The target is Protease I from Proteiniclasticum.

Target sequence: MKILSFVADIFEDLELWYPLIRLKEEGWEVDVVALDKKKVYTGKYGLKAEANKTYDEVKSEDYDGLLIPGGYAPDILRVEEDCIRLTKEFNEQGKPIGMICHAGWVPVTADILRGKTGTSTKKIKADLEGAGMTWVDKEVVVSENIISSRSPKDLHVYTTAFIDEVKKYKEGK

Starting nanobody, numbered sequentially along the chain: QVQLVESGGALVQPGGSLRLSCAASGFTSKIHIARWYRQAPGKEREWVAGMVIEFDITSYEDSVKGRFTISRDDARNTVYLQMNSLKPEDTAVYYCNVFSRGEYWGQGTQVTVSS

Structure prediction before any mutation:
């Protein structure tokens, strides 16, 4: 299995790093993509991350799922055209997309949430509803290819659900 | 019962060294991420150092980089903060934070750097 993860400054430290740990424990490959491979991205609470790919070095067809961290990073990511393009491509391919906390701003901008059910931090509930999603207050929601959760306290169920959906996607293909 | 207990805080002179320990007990899942925070009187709690264990990544707040080192001992299930070349501005209560299946905080240990 091969997973793509976005990163930008002020990512929520646990919402980036814990899913990547869980994927490594599964023996899966992960690429972290951003505009600049030389930049050290700094999380909201100071943990560092580096991208190992730029957007022009990745093809959505080569990956089995997409992870979008929360924090303030989604506010940066939602104006990056390549980030939005990739998000649309993963959705069009029916691949699992994980969104936690504020991460839903990226799928909102990609316009892929209409008719789906999901969750997030309450702070962006109105934004997700405005994009046509049914918002619910649950620790994890799986709706078609979208896996969503609210905050770091939900991470263990979020990552389990994401991994399970990637396995289902691969078995059905 | 899950517990995090910090120790090693003391009064030291400028230029001195301390090693803080954060002993973890009662955890049923591995600790994946360890962080140290500090809070000086009248200030907000601030991040000091962190470690992403499975990726072998450490990171440090700029003012402590080169002076402080975060590490761990898996056999003792303990996280450390080695603090060298201490300055008066390092005076604070130091808190351990770990993430396993959830996030846990210790009670804090006082470090005072004064002549």
């Amino acid at each position: 299995m091969k997973i793509l993860s976005f990163v930008a400054d002020i990512f929520e430290d646990l919402e980036l790093w814990y899913p990547l740990i869980r994927l490594k424990e599964e023996g899966w490959e992960v690429d972290v993509v951003a505009l600049d491979k030389k930049k050290v991205y700094t999380g909201k609470y100071g943990l560092k991350a580096e991208a190992n790919k730029t957007y022009d070095e990745v093809k959505s067809e080569d990956y089995d799922g997409l992870l979008i961290p929360g924090g303030y990073a989604p506010d940066i990511l939602r104006v990056e055209e390549d980030c939005i393009r990739l998000t649309k491509e993963f959705n069009e391919q029916g691949k699992p997309i994980g969104m936690i906390c504020h991460a839903g701003w990226v799928p909102v901008t990609a316009d892929i949430l209409r008719g789906k059910t999901g969750t997030s931090t309450k702070k962006i509930k109105a934004d997700l509803e405005g994009a046509g999603m049914t918002w619910v207050d649950k620790e994890v929601v799986v709706s078609e290819n979208i896996i969503s959760s609210r905050s770091p306290k939900d991470l263990h169920v979020y990552t389990t659900a994401f991994i399970d959906e990637v396995k289902k996607y691969k078995e059905g293909k | 019962q899950v517990q995090l207990v910090e120790s090693g805080g003391a009064l030291v002179q400028p230029g001195g060294s301390l090693r803080l320990s954060c002993a973890a007990s009662g955890f049923t899942s591995k600790i994946h991420i360890a962080r140290w925070y500090r809070q000086a009187p009248g200030k907000e709690r601030e991040w000091v150092a962190g470690m992403v264990i499975e990726f072998d990544i450490t990171s440090y707040e700029d003012s402590v980089k080169g002076r402080f080192t975060i590490s761990r001992d898996d056999a003792r299930n303990t996280v450390y903060l080695q603090m060298n070349s201490l300055k008066p501005e390092d005076t604070a209560v130091y808190y351990c934070n770990v993430f396993s299946r959830g996030e846990y905080w210790g009670q804090g240990t006082q470090v005072t750097v004064s002549s």

Every structure and binding effect described here was computed rather than measured.

## Round 1

V52Y/E54Y/F99L altered two nanobody loops. In CDR2, V52 lay against the target's W17, I21 and L47, and E54 against its I21, near the like-charged E25. In CDR3, F99 met target L14, Y18 and L155. Computed binding went down sharply, and the variant could not be placed reliably. Two tyrosines may have crowded CDR2, or leucine underfilled the F99 site.

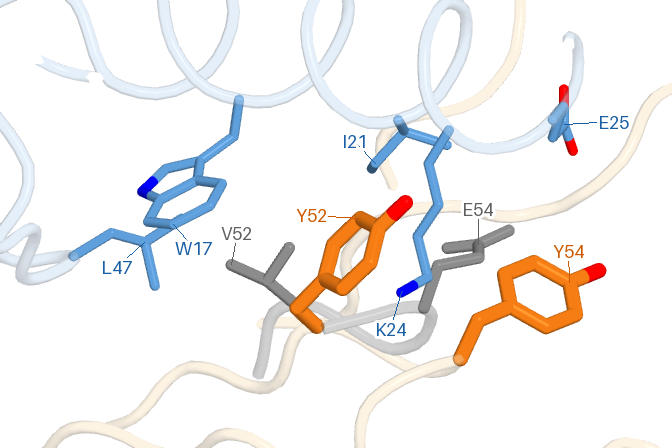
V52Y/E54Y laid onto the earlier pose, with old side chains gray, new ones orange, and target residues including W17, I21 and E25 blue. In every panel, a dashed line is a polar contact in that particular model; the description keeps to bonds found in a majority of the models.

## Round 2

K30R/V52I/E54L revisited those CDR2 sites and changed K30, a CDR1 residue without a lasting contact. Computed binding went down. R30 formed a salt bridge to target E25, I52 kept valine's partners, and L54 met target I21 and K24. These reasonable-looking contacts do not explain the loss.

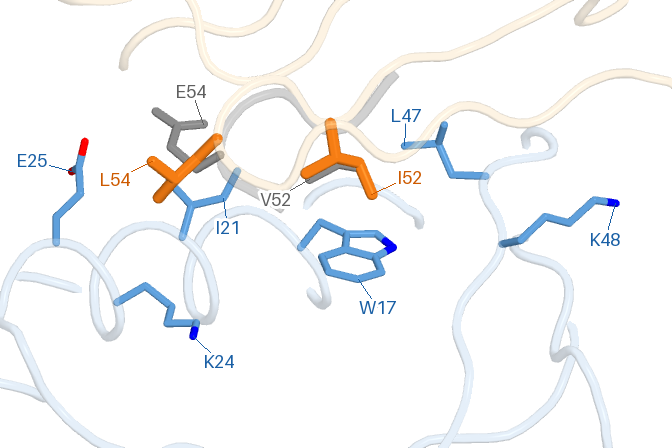
V52I/E54L beside target W17, I21, K24 and L47.

## Round 3

I33L/F99W changed F99 along with I33, which rested on target L14 and I21 from CDR1. Computed binding dropped steeply, leaving no dependable pose. Tryptophan may be too bulky for the phenylalanine's site, although the two mutations were not separated.

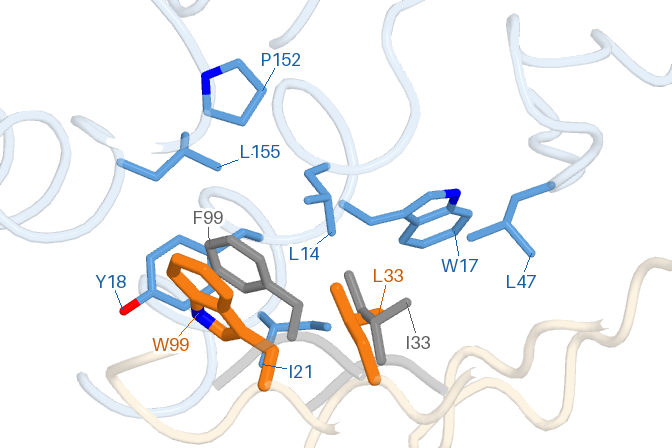
F99W/I33L among target L14, Y18, I21 and L155.

## Round 4

G50A/E54N/F99Y combined further changes at 54 and 99 with one at G50, which grazed target L47 from CDR2. Computed binding went far down, and the placement was uncertain. An added methyl at 50 or hydroxyl at 99 might have lacked room.

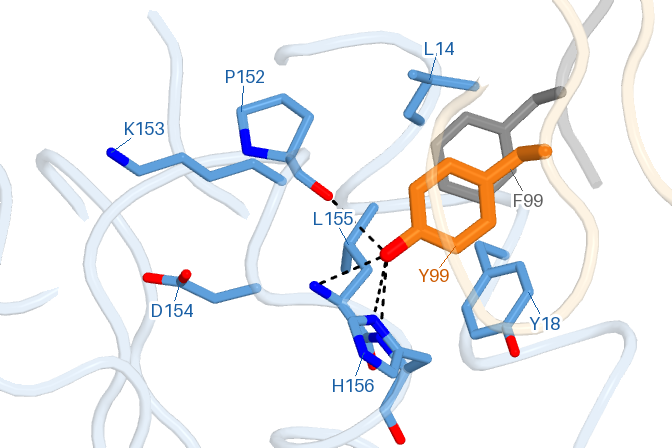
F99Y near target L14, Y18 and L155.

## Round 5

V52L/F55M changed V52 and nearby F55, whose ring lay against target W17, L20, I21 and K24. Computed binding fell heavily, with no trustworthy pose. Both replacements were hydrophobic, suggesting that shape matters here too.

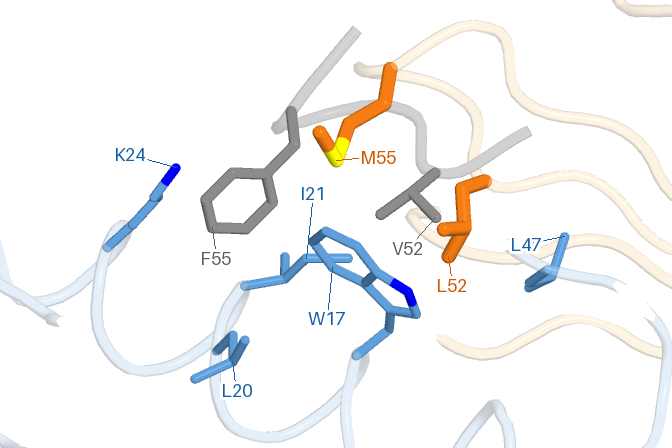
F55M/V52L facing target W17, L20, I21 and L47.

## Round 6

I53P/E54D/I57M stayed within CDR2, where I53 had no regular partner, E54 touched target I21, and I57 touched target W17. Computed binding went up, making this the current lead.

M57 reached target L47 as well as W17. D54 made a backbone hydrogen bond to target K24, though its charge remained near E25. The nanobody's H32 gained a hydrogen bond to that glutamate, and its I33 reached W17. Methionine's length may have helped, as may stiffening of the loop by P53, which itself stayed off the target.

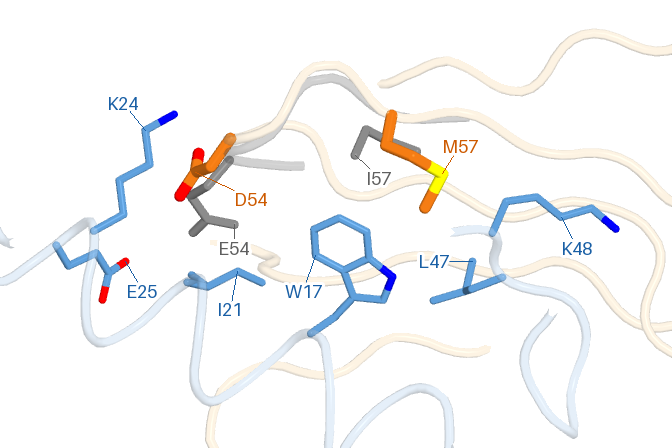
E54D/I57M alongside target W17, K24, E25 and L47.

## Round 7

R35K/F99Y paired tyrosine at 99 with a change at R35, which formed a salt bridge to target D13 and lay along L14 and L47. Computed binding went down. K35 only brushed target D13 and Y45, while Y99 kept L14 and Y18 but lost L155. Either thinned contact could have outweighed a new hydrogen bond from the nanobody's S59 to the target's G46 backbone.

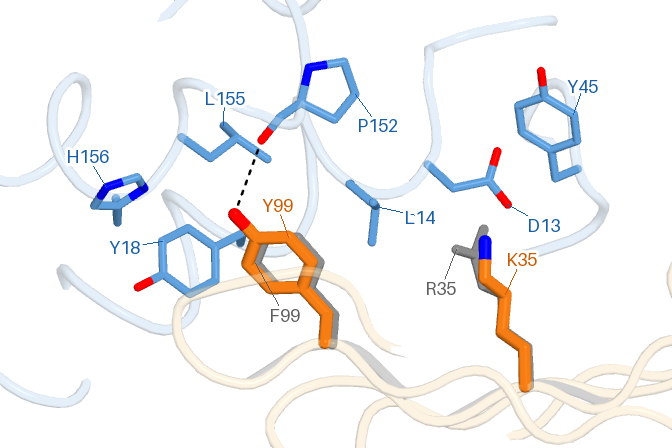
F99Y/R35K with target D13, L14, Y18 and L155.

## Round 8

I33L/R35I replaced that same arginine along with I33, now touching target L14, W17 and I21. Computed binding rose, and the current lead took on both mutations.

L33 traded W17 for Y18, I35 sat against L14, and the nanobody's framework W47 also reached L14. The D13 salt bridge disappeared, as did the bonds from binder K30 to target E25 and from D54 to K24. Hydrophobic cover for L14 was perhaps worth more than these polar links.

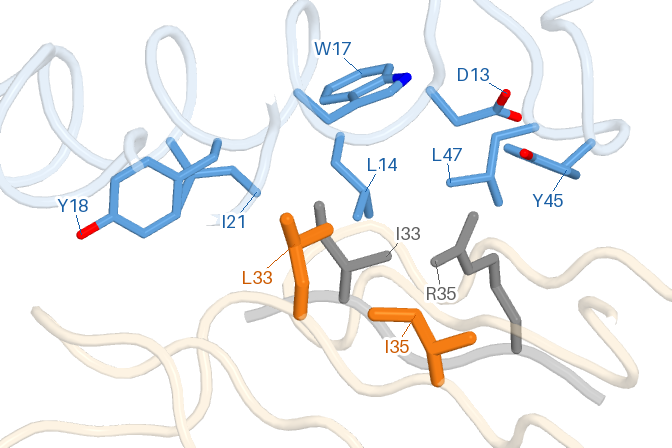
I33L/R35I around target D13, L14, Y18 and I21.

## Round 9

L33A/S59R changed L33, against target L14, Y18 and I21, and S59 in CDR2, which hydrogen-bonded to the target's Y45 backbone and touched G46 and L47. Computed binding went down a long way. The nanobody shifted, A33 hardly reached L14, and R59 found no consistent partner. Binder residues 47, 52 and 57 also lost hydrophobic contacts. Alanine probably left a gap, and arginine may not have fitted the serine's niche.

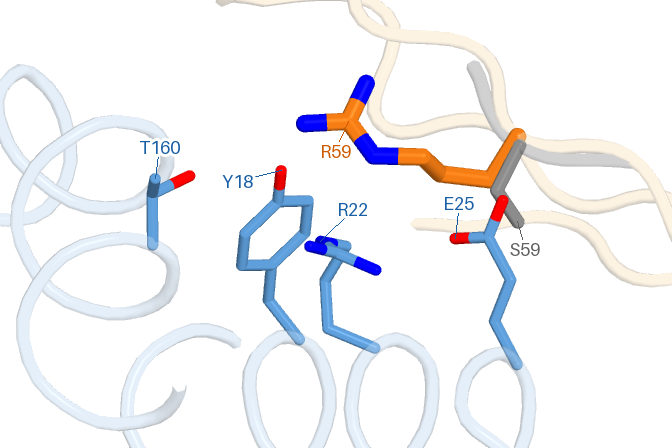
S59R with target Y18, R22 and E25, the old binder laid onto the new pose.

## Round 10

I35L/S59E/R101K changed I35, on target L14, together with S59 and R101. That CDR3 arginine lay against the target's like-charged R22 and formed salt bridges to E25 and E26. The drop in computed binding was large. L35 still met L14, but E59 lost the backbone hydrogen bond and K101 lost both salt bridges while staying near R22. Lysine seemingly kept the repulsion without the compensation.

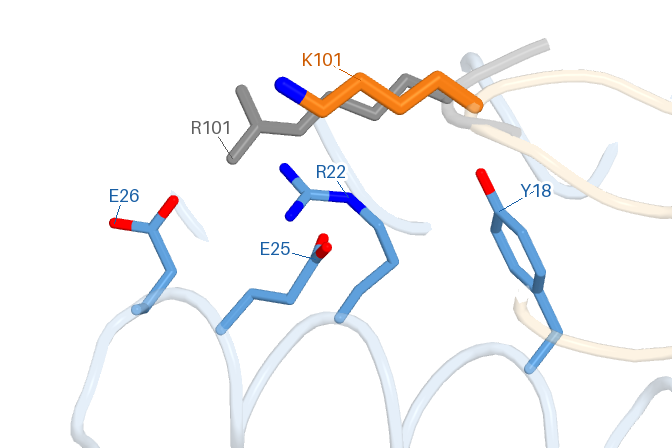
R101K near target R22, E25 and E26.

## Round 11

F55W/R101W/E103Q changed R101 again, along with F55, now against target W17 and K24, and E103 in CDR3, which touched target K153. Computed binding went down markedly. W55 added target I21, but W101 lay on R22 without salt bridges, and Q103 merely skimmed P152 and K153. Losing the CDR3 charge complementarity is a plausible cause.

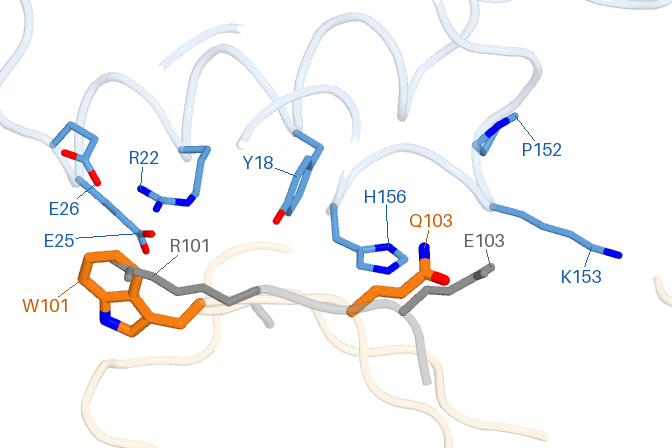
R101W/E103Q beside target R22, E25, E26 and K153.

## Round 12

K30R/M57I changed K30, in faint contact with target E25, and M57, spanning target W17, L47 and K48. Computed binding fell steeply, and no reliable pose emerged. Isoleucine's shorter reach may be responsible, but R30 had also appeared in an earlier loss.

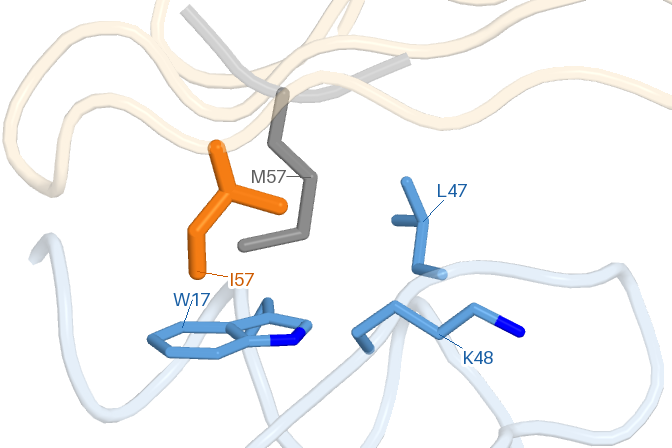
M57I by target W17, L47 and K48.

## Round 13

L33I/V52I restored the original residue at 33, where leucine met target L14, Y18 and I21, and enlarged V52, against target W17, I21 and L47. Computed binding went up, and this became the current lead.

I33 added W17 to leucine's partners, while I52 kept those of valine. The two β-branched side chains probably filled the space around W17 and I21 more snugly. V52I had been part of the loss in round 2, so either its companions were costly there or its value depends on context.

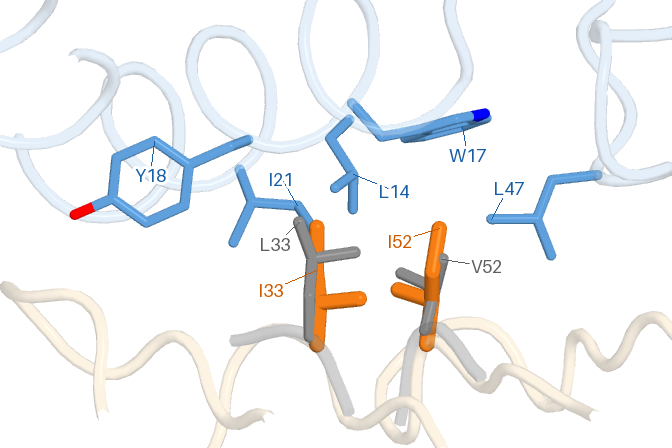
L33I/V52I against target L14, W17, Y18, I21 and L47.

## Round 14

I52Y/M57N/E103T replaced I52 and M57, both touching target W17 and L47, and E103, now only marginally touching P152 and K153. Computed binding went down substantially. Y52 lost L47, and both N57 and the unchanged F55 left W17. N57 hydrogen-bonded to the target's K48 backbone and T103 met its H156, but these gains apparently could not repay the weakened hydrophobic cluster.

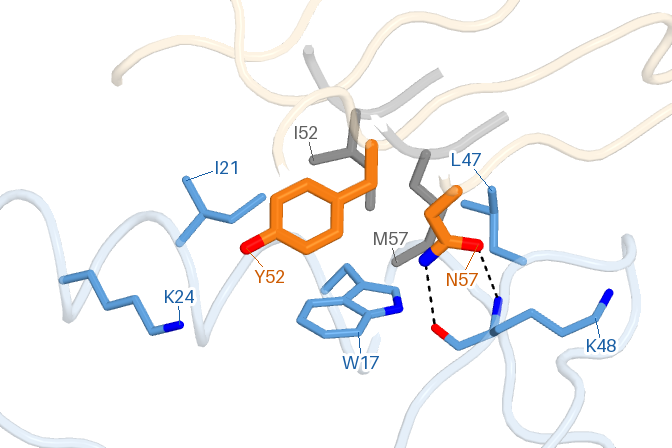
M57N/I52Y near target W17, I21, L47 and K48.

## Round 15

I52V/F99M shortened I52, on target W17, I21 and L47, and replaced F99, on L14, Y18 and L155. Computed binding declined. V52 no longer reached L47, and the nanobody's I35 and W47 slipped off L14. M99 kept all of phenylalanine's partners, though a flexible chain may fill that site less well than a ring.

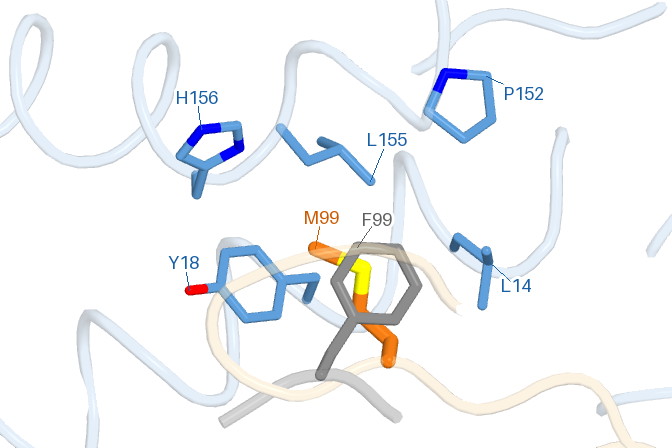
F99M among target L14, Y18 and L155.

## What this target wants

The best design came from round 13 and carried R35I/V52I/I53P/E54D/I57M. Its computed binding was far above that of the start, and its interface was confidently predicted.

Final sequence: QVQLVESGGALVQPGGSLRLSCAASGFTSKIHIAIWYRQAPGKEREWVAGMIPDFDMTSYEDSVKGRFTISRDDARNTVYLQMNSLKPEDTAVYYCNVFSRGEYWGQGTQVTVSS

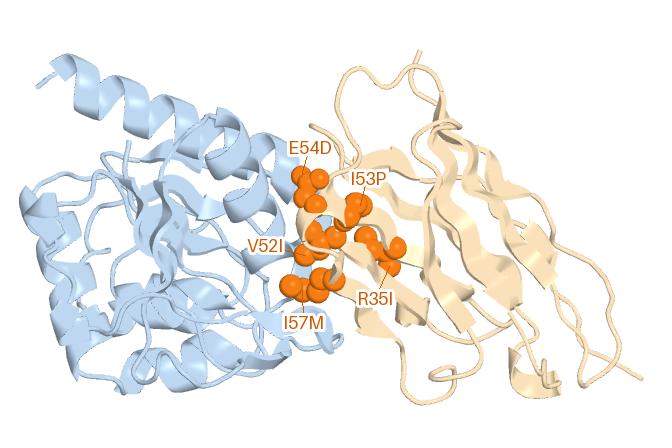
The final complex, target pale blue and binder pale orange, with side chains that differ from the start as orange spheres.

Mutations always came in groups, so preferences at single positions are inferences. The predictions favor close hydrophobic cover of the target's helical L14, W17, Y18 and I21 and its strand residue L47. On the nanobody, that means isoleucine at 33, 35 and 52, tryptophan at 47, phenylalanine at 55 and 99, and the reach of methionine at 57.

At the edges, they favor a small hydrogen-bonding S59 beside the target's Y45 backbone, H32 bonded to its E25, and R101 bridging its E25 and E26. A salt bridge to target D13 appeared dispensable.

The changes to avoid are alanine at 33, tyrosine or leucine at 52, shorter side chains at 57, charge at 59, and replacement of F55, F99 or R101. Every variant carrying one of these had lower computed binding.